Shaping a nanobody against a ribonuclease P protein

The target is the protein component of ribonuclease P from Eubacteriales, part of the enzyme that trims the 5′ leader from precursor tRNA. The site is a face of β-strands bordered by helices and loops, with nonpolar and aromatic side chains set among lysines and arginines.

Target sequence: MEVCTLKKNKEFNFVYRRGKSAGSRDMTLVYAKSRYGGARVGFSVSKKVGNSVTRNRARRRLKEAYRMIMPEISGHHSFVFVARSSITAADFQSICHQMRRLLEKMGVLPSAGRKQA

Starting nanobody: EVQLVESGGGLVQPGGSLTLSCAASGSISGIFEMAWYRQAPGKKRELVAGISKNGNTYYMDSVKGRFTISRDNAKNSVYLQMNSLRAEDTAVYYCAADEFRYEDDTAYWGQGTLVTVSS

Structure prediction before any mutation:
Amino acid sequence: MEVCTLKKNKEFNFVYRRGKSAGSRDMTLVYAKSRYGGARVGFSVSKKVGNSVTRNRARRRLKEAYRMIMPEISGHHSFVFVARSSITAADFQSICHQMRRLLEKMGVLPSAGRKQA
Amino acid sequence: EVQLVESGGGLVQPGGSLTLSCAASGSISGIFEMAWYRQAPGKKRELVAGISKNGNTYYMDSVKGRFTISRDNAKNSVYLQMNSLRAEDTAVYYCAADEFRYEDDTAYWGQGTLVTVSS
């Protein structure tokens, strides 16, 4: 299944202007309800993270982590994951764990398997 | 432009408490996250705690349960309550604010406030 990404400046700005955010060790998630169907995602990896090779690797790892979680996401949402420079030292399992926890904090993951609180 | 002014650092005995404050001013509407970082001598600056504009918090493992980050939107201020302080918490503490843009971000930093935990 292909990841639907944000491509344009105005799409990112929509999320930043309307979105809620939550942070973890190596990334920040900004989330907004989408105007259109499905879930869309952006990956912001600035020059503080490294050179173009390092940034592309970080972006790819974030996208791969998202791809593993995306089947569990329902509703119409736009996400932006903003990398911290510390992400270069994170292993893939940690990226996945942090991403899942951030999405849970935003209430966009189903509570499958969760017992009554 | 965003200015950050920290206060509240000082000398404290192990097991003691301090509250750090960070007042933000200027063009603050674009700030998505405020955080405390610290840098101990000979070490890299590390994220201690962060708080998003909607109140979600994050803590590094070694300070969970001892430190509490909070914000007061009316005063545009962020606080770090530090309890059960240890010698390892000795560092210069920096307030940071993150403004997100398209595929980039800008961080604003305060000048830092020294916290010394010593007998």

Residues are numbered sequentially along each chain, not by an antibody scheme. Every structure and outcome here reflects how a predictive model sees the interface, and none comes from an experiment.

At the start, the binder's Phe100 in CDR3 rests on a patch formed by target Tyr16, Thr28, Val30 and Val82. CDR2 follows the target strand from Lys20 to Ser24, while binder Glu33 and Asp105 pair with target Arg84 and Lys48, respectively. Each candidate is built from the best design so far, and its swaps carry forward only if it improves on that design.

1. Y58Q in CDR2 and Y102A in CDR3 are together predicted to diminish binding greatly. In the starting binder, Tyr58 lies against target Gly23 and Ser24, while Tyr102 touches target Lys8, Asn9 and Phe12 and hydrogen-bonds to the Lys7 backbone. The candidate cannot be placed reliably, so its contacts are unknown, though lost aromatic surface is a plausible cause.

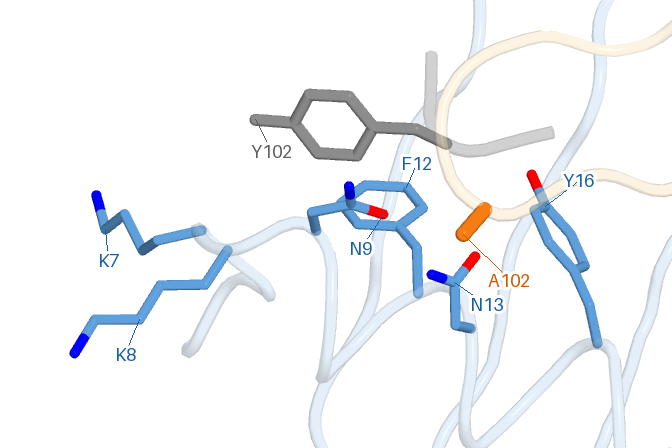
Y102A, laid onto the earlier pose near target Lys7, Asn9 and Phe12, with the old side chain gray, the new one orange and target residues blue. The close-ups each come from a single predicted structure, whose polar contacts are dashed; the text follows the consensus of the predictions, so the two can differ.

2. Y58F with A107E in CDR3 is predicted to boost binding. Binder Ala107 has no steady partner, whereas glutamate reaches target Lys48 and forms a salt bridge. The ring at 58 stays on target Gly23 and trades Ser24 for Arg84. The added charge pair may offset the backbone hydrogen bonds that CDR3 loses, but neither swap is tested alone. Both carry forward.

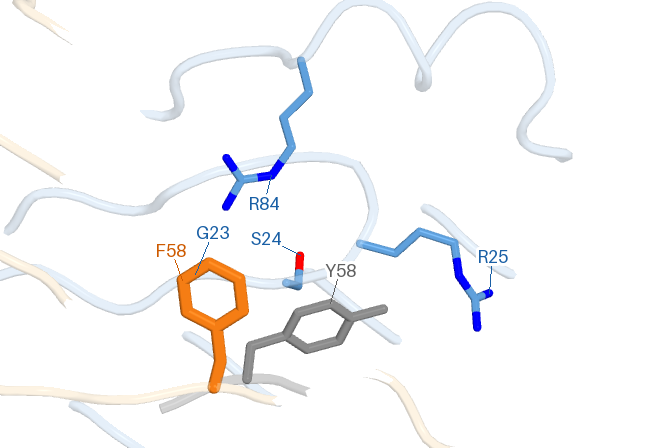
Y58F beside target Gly23, Ser24, Arg25 and Arg84.

3. Combining F58Y, D105E and E107L diminishes predicted binding. Binder Glu105 keeps the salt bridge to target Lys48 but lacks aspartate's hydrogen bond to Ser46, and Leu107 touches that lysine without balancing its charge. These polar losses may outweigh the contacts that the restored Tyr58 makes with target Ser24 and Arg25.

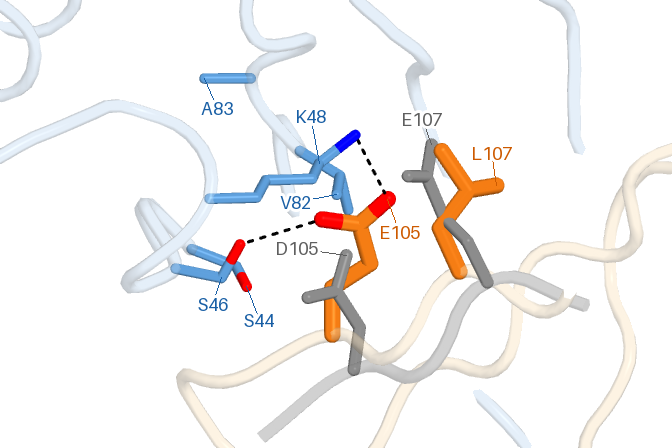
D105E and E107L near target Ser46, Lys48 and Val82.

4. F100H, R101M and D105E, all in CDR3, are predicted to diminish binding sharply. Binder His100 retains target Tyr16 but gives up Thr28, Val30 and Val82, suggesting that a smaller, more polar ring covers this patch poorly. Glu105 again lacks the hydrogen bond to target Ser46, while binder position 101 goes from marginal contact to nothing steady.

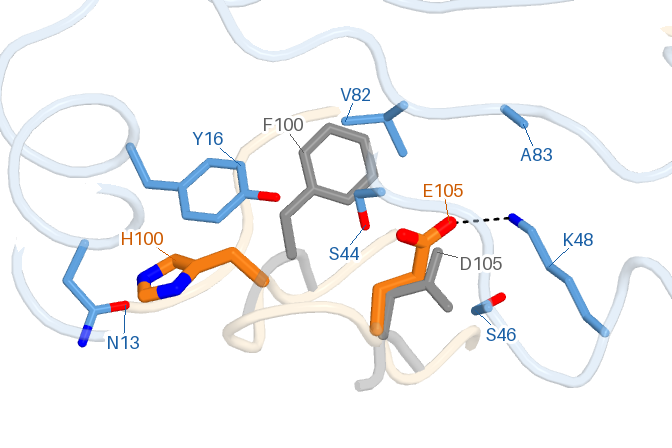
F100H and D105E among target Tyr16, Ser46, Lys48 and Val82.

5. With F58Y, R101L and E107K, predicted binding is much diminished. Binder Lys107 hydrogen-bonds to target Lys48 through its backbone, but the salt bridge is gone, and a positive side chain probably suits this basic edge poorly. Tyr58 keeps target Gly23 without Arg84, and Leu101 only grazes the target, much as arginine does.

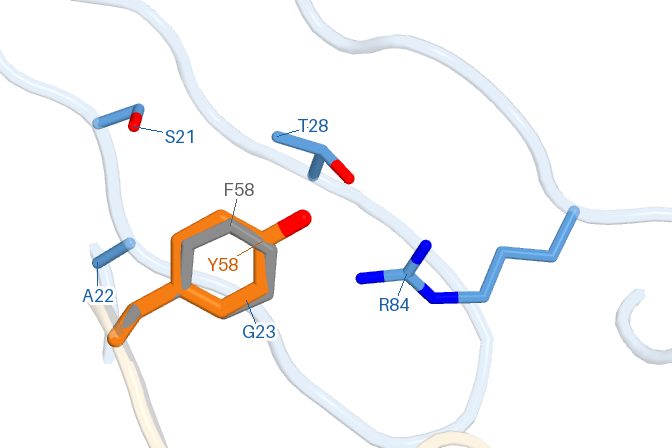
F58Y near target Gly23 and Arg84, with the earlier binder laid onto the new pose.

6. The CDR1 swaps F32L and E33Q are expected to diminish binding. Binder Leu32 still meets target Tyr16 and Val30 but no longer Ser21. Gln33 preserves the hydrogen bond to target Thr28, yet its neutral amide cannot form glutamate's salt bridge with Arg84. The missing charge is a likely cost, although the smaller side chain at 32 may contribute.

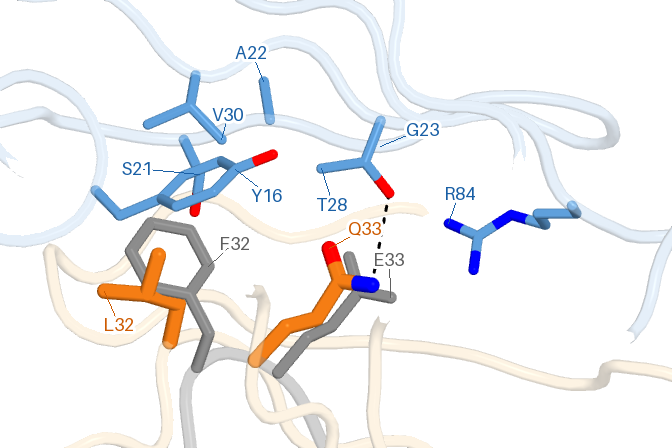
F32L and E33Q with target Tyr16, Thr28, Val30 and Arg84.

7. Pairing F58Q with F100S is predicted to diminish binding severely. Polar side chains replace the binder rings that cover target Gly23 and Arg84 and the patch around Val30 and Val82. No dependable arrangement of the complex emerges, so a loss of nonpolar packing can be inferred only from the old contacts.

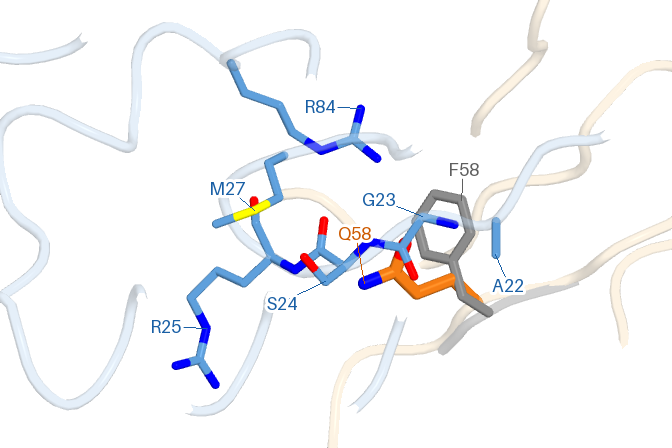
F58Q, laid onto the earlier pose near target Gly23, Ser24 and Arg84.

8. F32W, S52F and D105H, one in each CDR, boost predicted binding. Binder His105 gives up the salt bridge to target Lys48 but nestles against Ser44, Val45, Ser46 and Val82. Its side chain hydrogen-bonds to the target backbone at Ser46 and Ala83, and its main chain does so at Val45 and Lys47. Phe52 extends beyond target Ser21 to Ala22 and Thr28, while Trp32 keeps phenylalanine's partners. A closer fit at 52 and 105 seems the likeliest explanation, and all three swaps are retained.

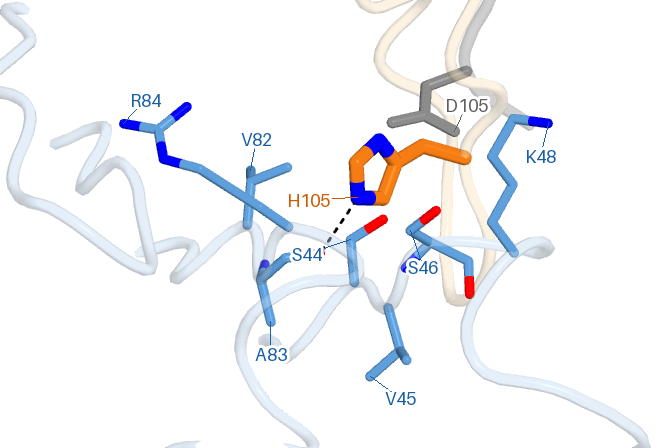
D105H among target Ser44, Val45, Ser46, Val82 and Ala83.

9. F100M and D104S are predicted to diminish binding greatly. In the best design so far, binder Asp104 forms salt bridges with target Arg55 and Arg59, which neutral serine cannot replace. Met100 keeps target Tyr16 and Val82 but misses Thr28 and Val30, suggesting that this patch calls for a particular shape as well as nonpolar character.

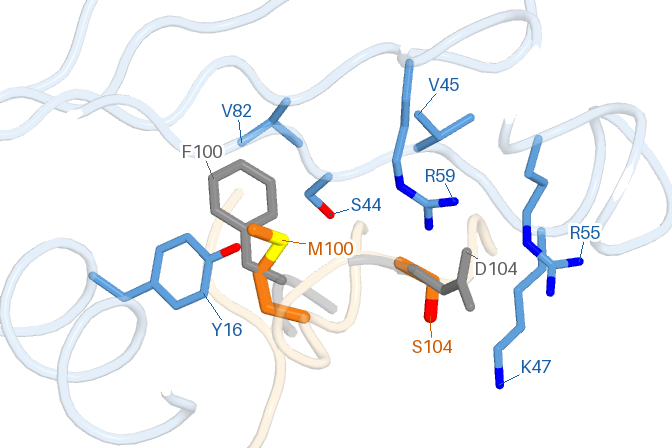
D104S and F100M near target Tyr16, Arg55, Arg59 and Val82.

10. Modelled binding is sharply diminished by F100Y with D104R. Binder Arg104 loses aspartate's salt bridges and brings a positive charge close to target Lys47, probably causing repulsion. Tyr100 adds only a hydroxyl, yet it too loses target Thr28 and Val30. The binder's Trp32 also slips away from target Ser21 and Val30.

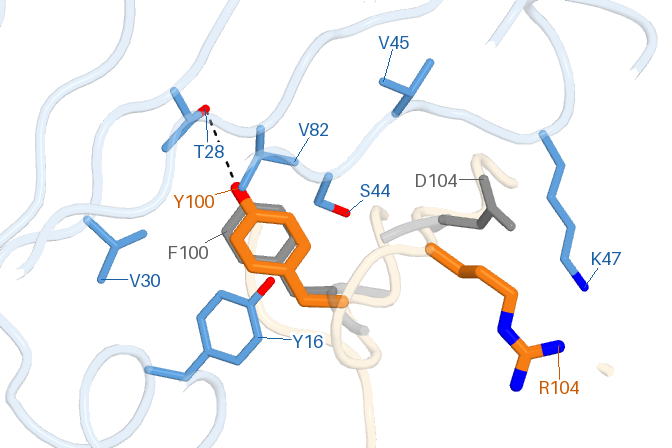
D104R and F100Y with target Tyr16, Val30, Lys47 and Val82.

11. W32F, F100L and E107T together are expected to diminish binding. Binder Phe32 loses target Tyr16, and Leu100 reaches only Tyr16 and Val82. In the best design so far, Glu107 touches target Lys48 and hydrogen-bonds to Ser46 and Ser85, whereas the shorter threonine finds no lasting contact. Each swap shrinks a side chain, so the cost may be shared.

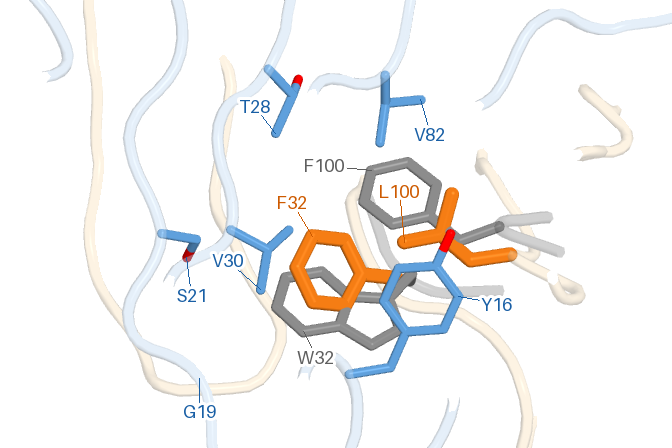
W32F and F100L beside target Tyr16, Thr28, Val30 and Val82.

12. The adjacent swaps D104F and H105W greatly diminish computed binding. Binder Phe104 forfeits the salt bridges to target Arg55 and Arg59 and gains no steady partner. Trp105 lies against target Tyr16 and Val82 without any of histidine's hydrogen bonds. The larger ring probably cannot fit where histidine sits, along target Ser44 to Ser46.

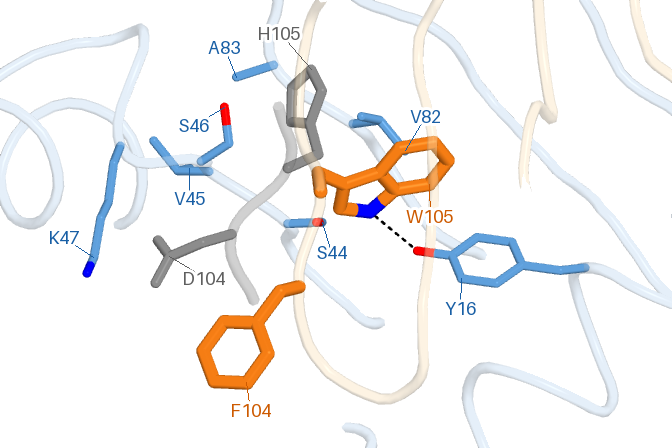
H105W and D104F near target Tyr16, Ser46, Lys47 and Val82.

13. W32F, F52S and R101W are predicted to diminish binding by a wide margin. Binder Ser52 hydrogen-bonds to target Ser21 but loses Ala22 and Thr28. Trp101 merely brushes the target and lacks the backbone hydrogen bond that Arg101 makes to target Tyr16. Since Phe32 keeps tryptophan's partners, the contacts point more toward positions 52 and 101.

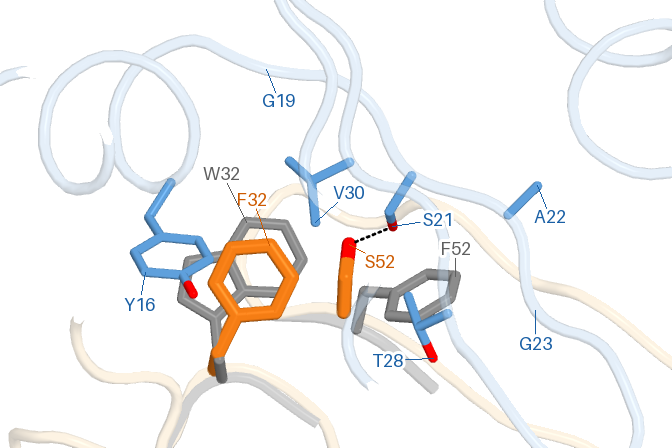
W32F and F52S with target Tyr16, Ser21, Ala22 and Thr28.

14. For F52T with E107L, the prediction is diminished binding. Binder Thr52 touches and hydrogen-bonds to target Ser21 but falls short of Ala22 and Thr28. Leu107 cannot reproduce glutamate's hydrogen bonds to target Ser46 and Ser85 and makes no persistent contact. Either loss could account for the result.

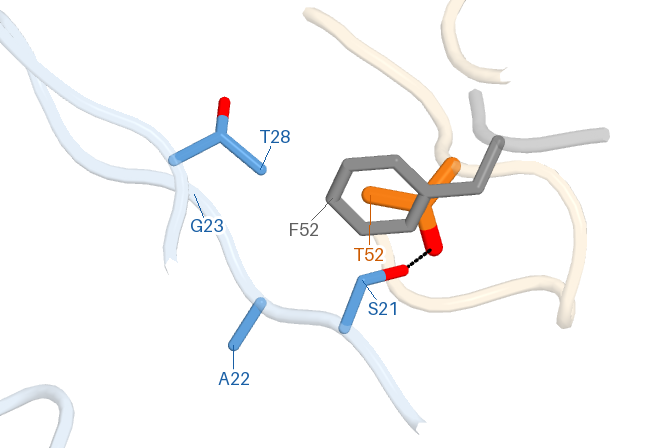
F52T beside target Ser21, Ala22, Gly23 and Thr28.

15. E33Y, F58M and the CDR3 swap D98S are expected to diminish binding severely. Binder Glu33 and Asp98 both form salt bridges with target Arg84, and Phe58 rests on target Gly23. The candidate's placement is too uncertain to describe, but stripping the arginine of these acidic partners is a reasonable explanation.

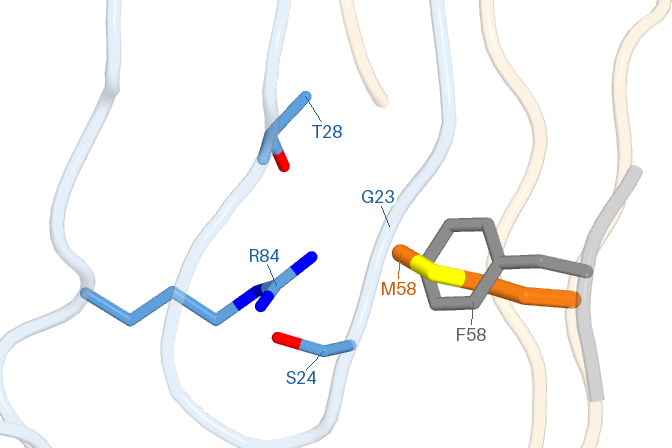
F58M near target Gly23, Ser24, Thr28 and Arg84.

16. W32N, N54D and Y102P are predicted to boost binding. In CDR2, Asp54 turns a glancing contact into hydrogen bonds with the side chain and backbone of target Ser21, and binder Asn56 also bonds to that backbone. Pro102 loses tyrosine's hydrogen bonds but stays against target Asn9, Phe12 and Asn13, perhaps stiffening CDR3. Asn32 only skims target Tyr16, and binder Asp104 parts from target Arg55, so the gains apparently outweigh several losses. All three swaps are kept.

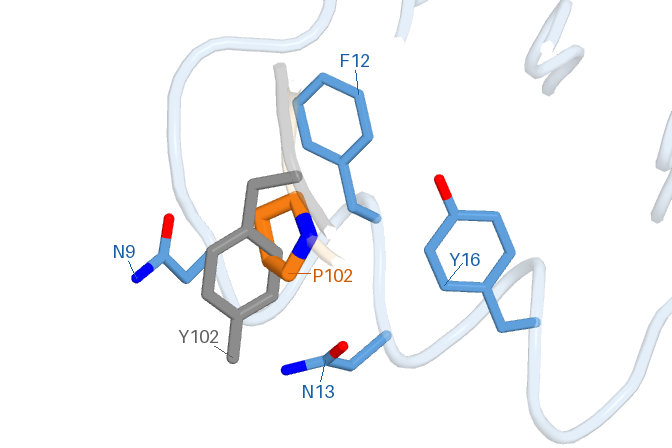
Y102P with target Asn9, Phe12, Asn13 and Tyr16.

Candidate 16 is the best design overall and is predicted to bind far better than the starting nanobody. It differs from the start by F32N, S52F, N54D, Y58F, Y102P, D105H and A107E, and its interface is modelled with confidence.

Final nanobody: EVQLVESGGGLVQPGGSLTLSCAASGSISGINEMAWYRQAPGKKRELVAGIFKDGNTFYMDSVKGRFTISRDNAKNSVYLQMNSLRAEDTAVYYCAADEFRPEDHTEYWGQGTLVTVSS

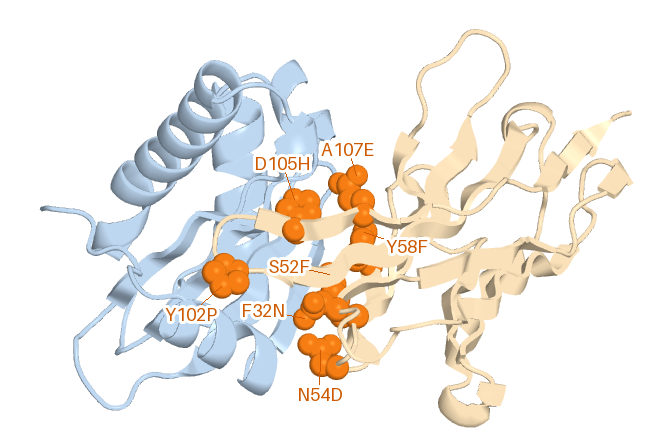
The final complex, with the target pale blue, the binder pale orange and side chains that differ from the start as orange spheres.

Because the swaps come in groups, preferences at single positions remain inferences. The predictions favor phenylalanine at binder position 100, the only residue tried there that is seen to span target Tyr16, Thr28, Val30 and Val82. They also favor Phe52 across the target strand at Ser21 to Gly23, Phe58 nearby, and a hydrogen-bond acceptor such as Asp54 facing target Ser21. Histidine suits position 105, where it can bond to the target backbone. A large ring appears dispensable at 32, and also at 102 when proline preserves the packing.

Around this core, the predictions favor acidic side chains: Glu33 against target Arg84, along with Asp104 and Glu107, although the final model shows no salt bridge for Asp104 and no steady contact for Glu107. They disfavor neutralizing or reversing these charges, replacing Phe100, shrinking Phe52, and putting tryptophan at 101 or 105.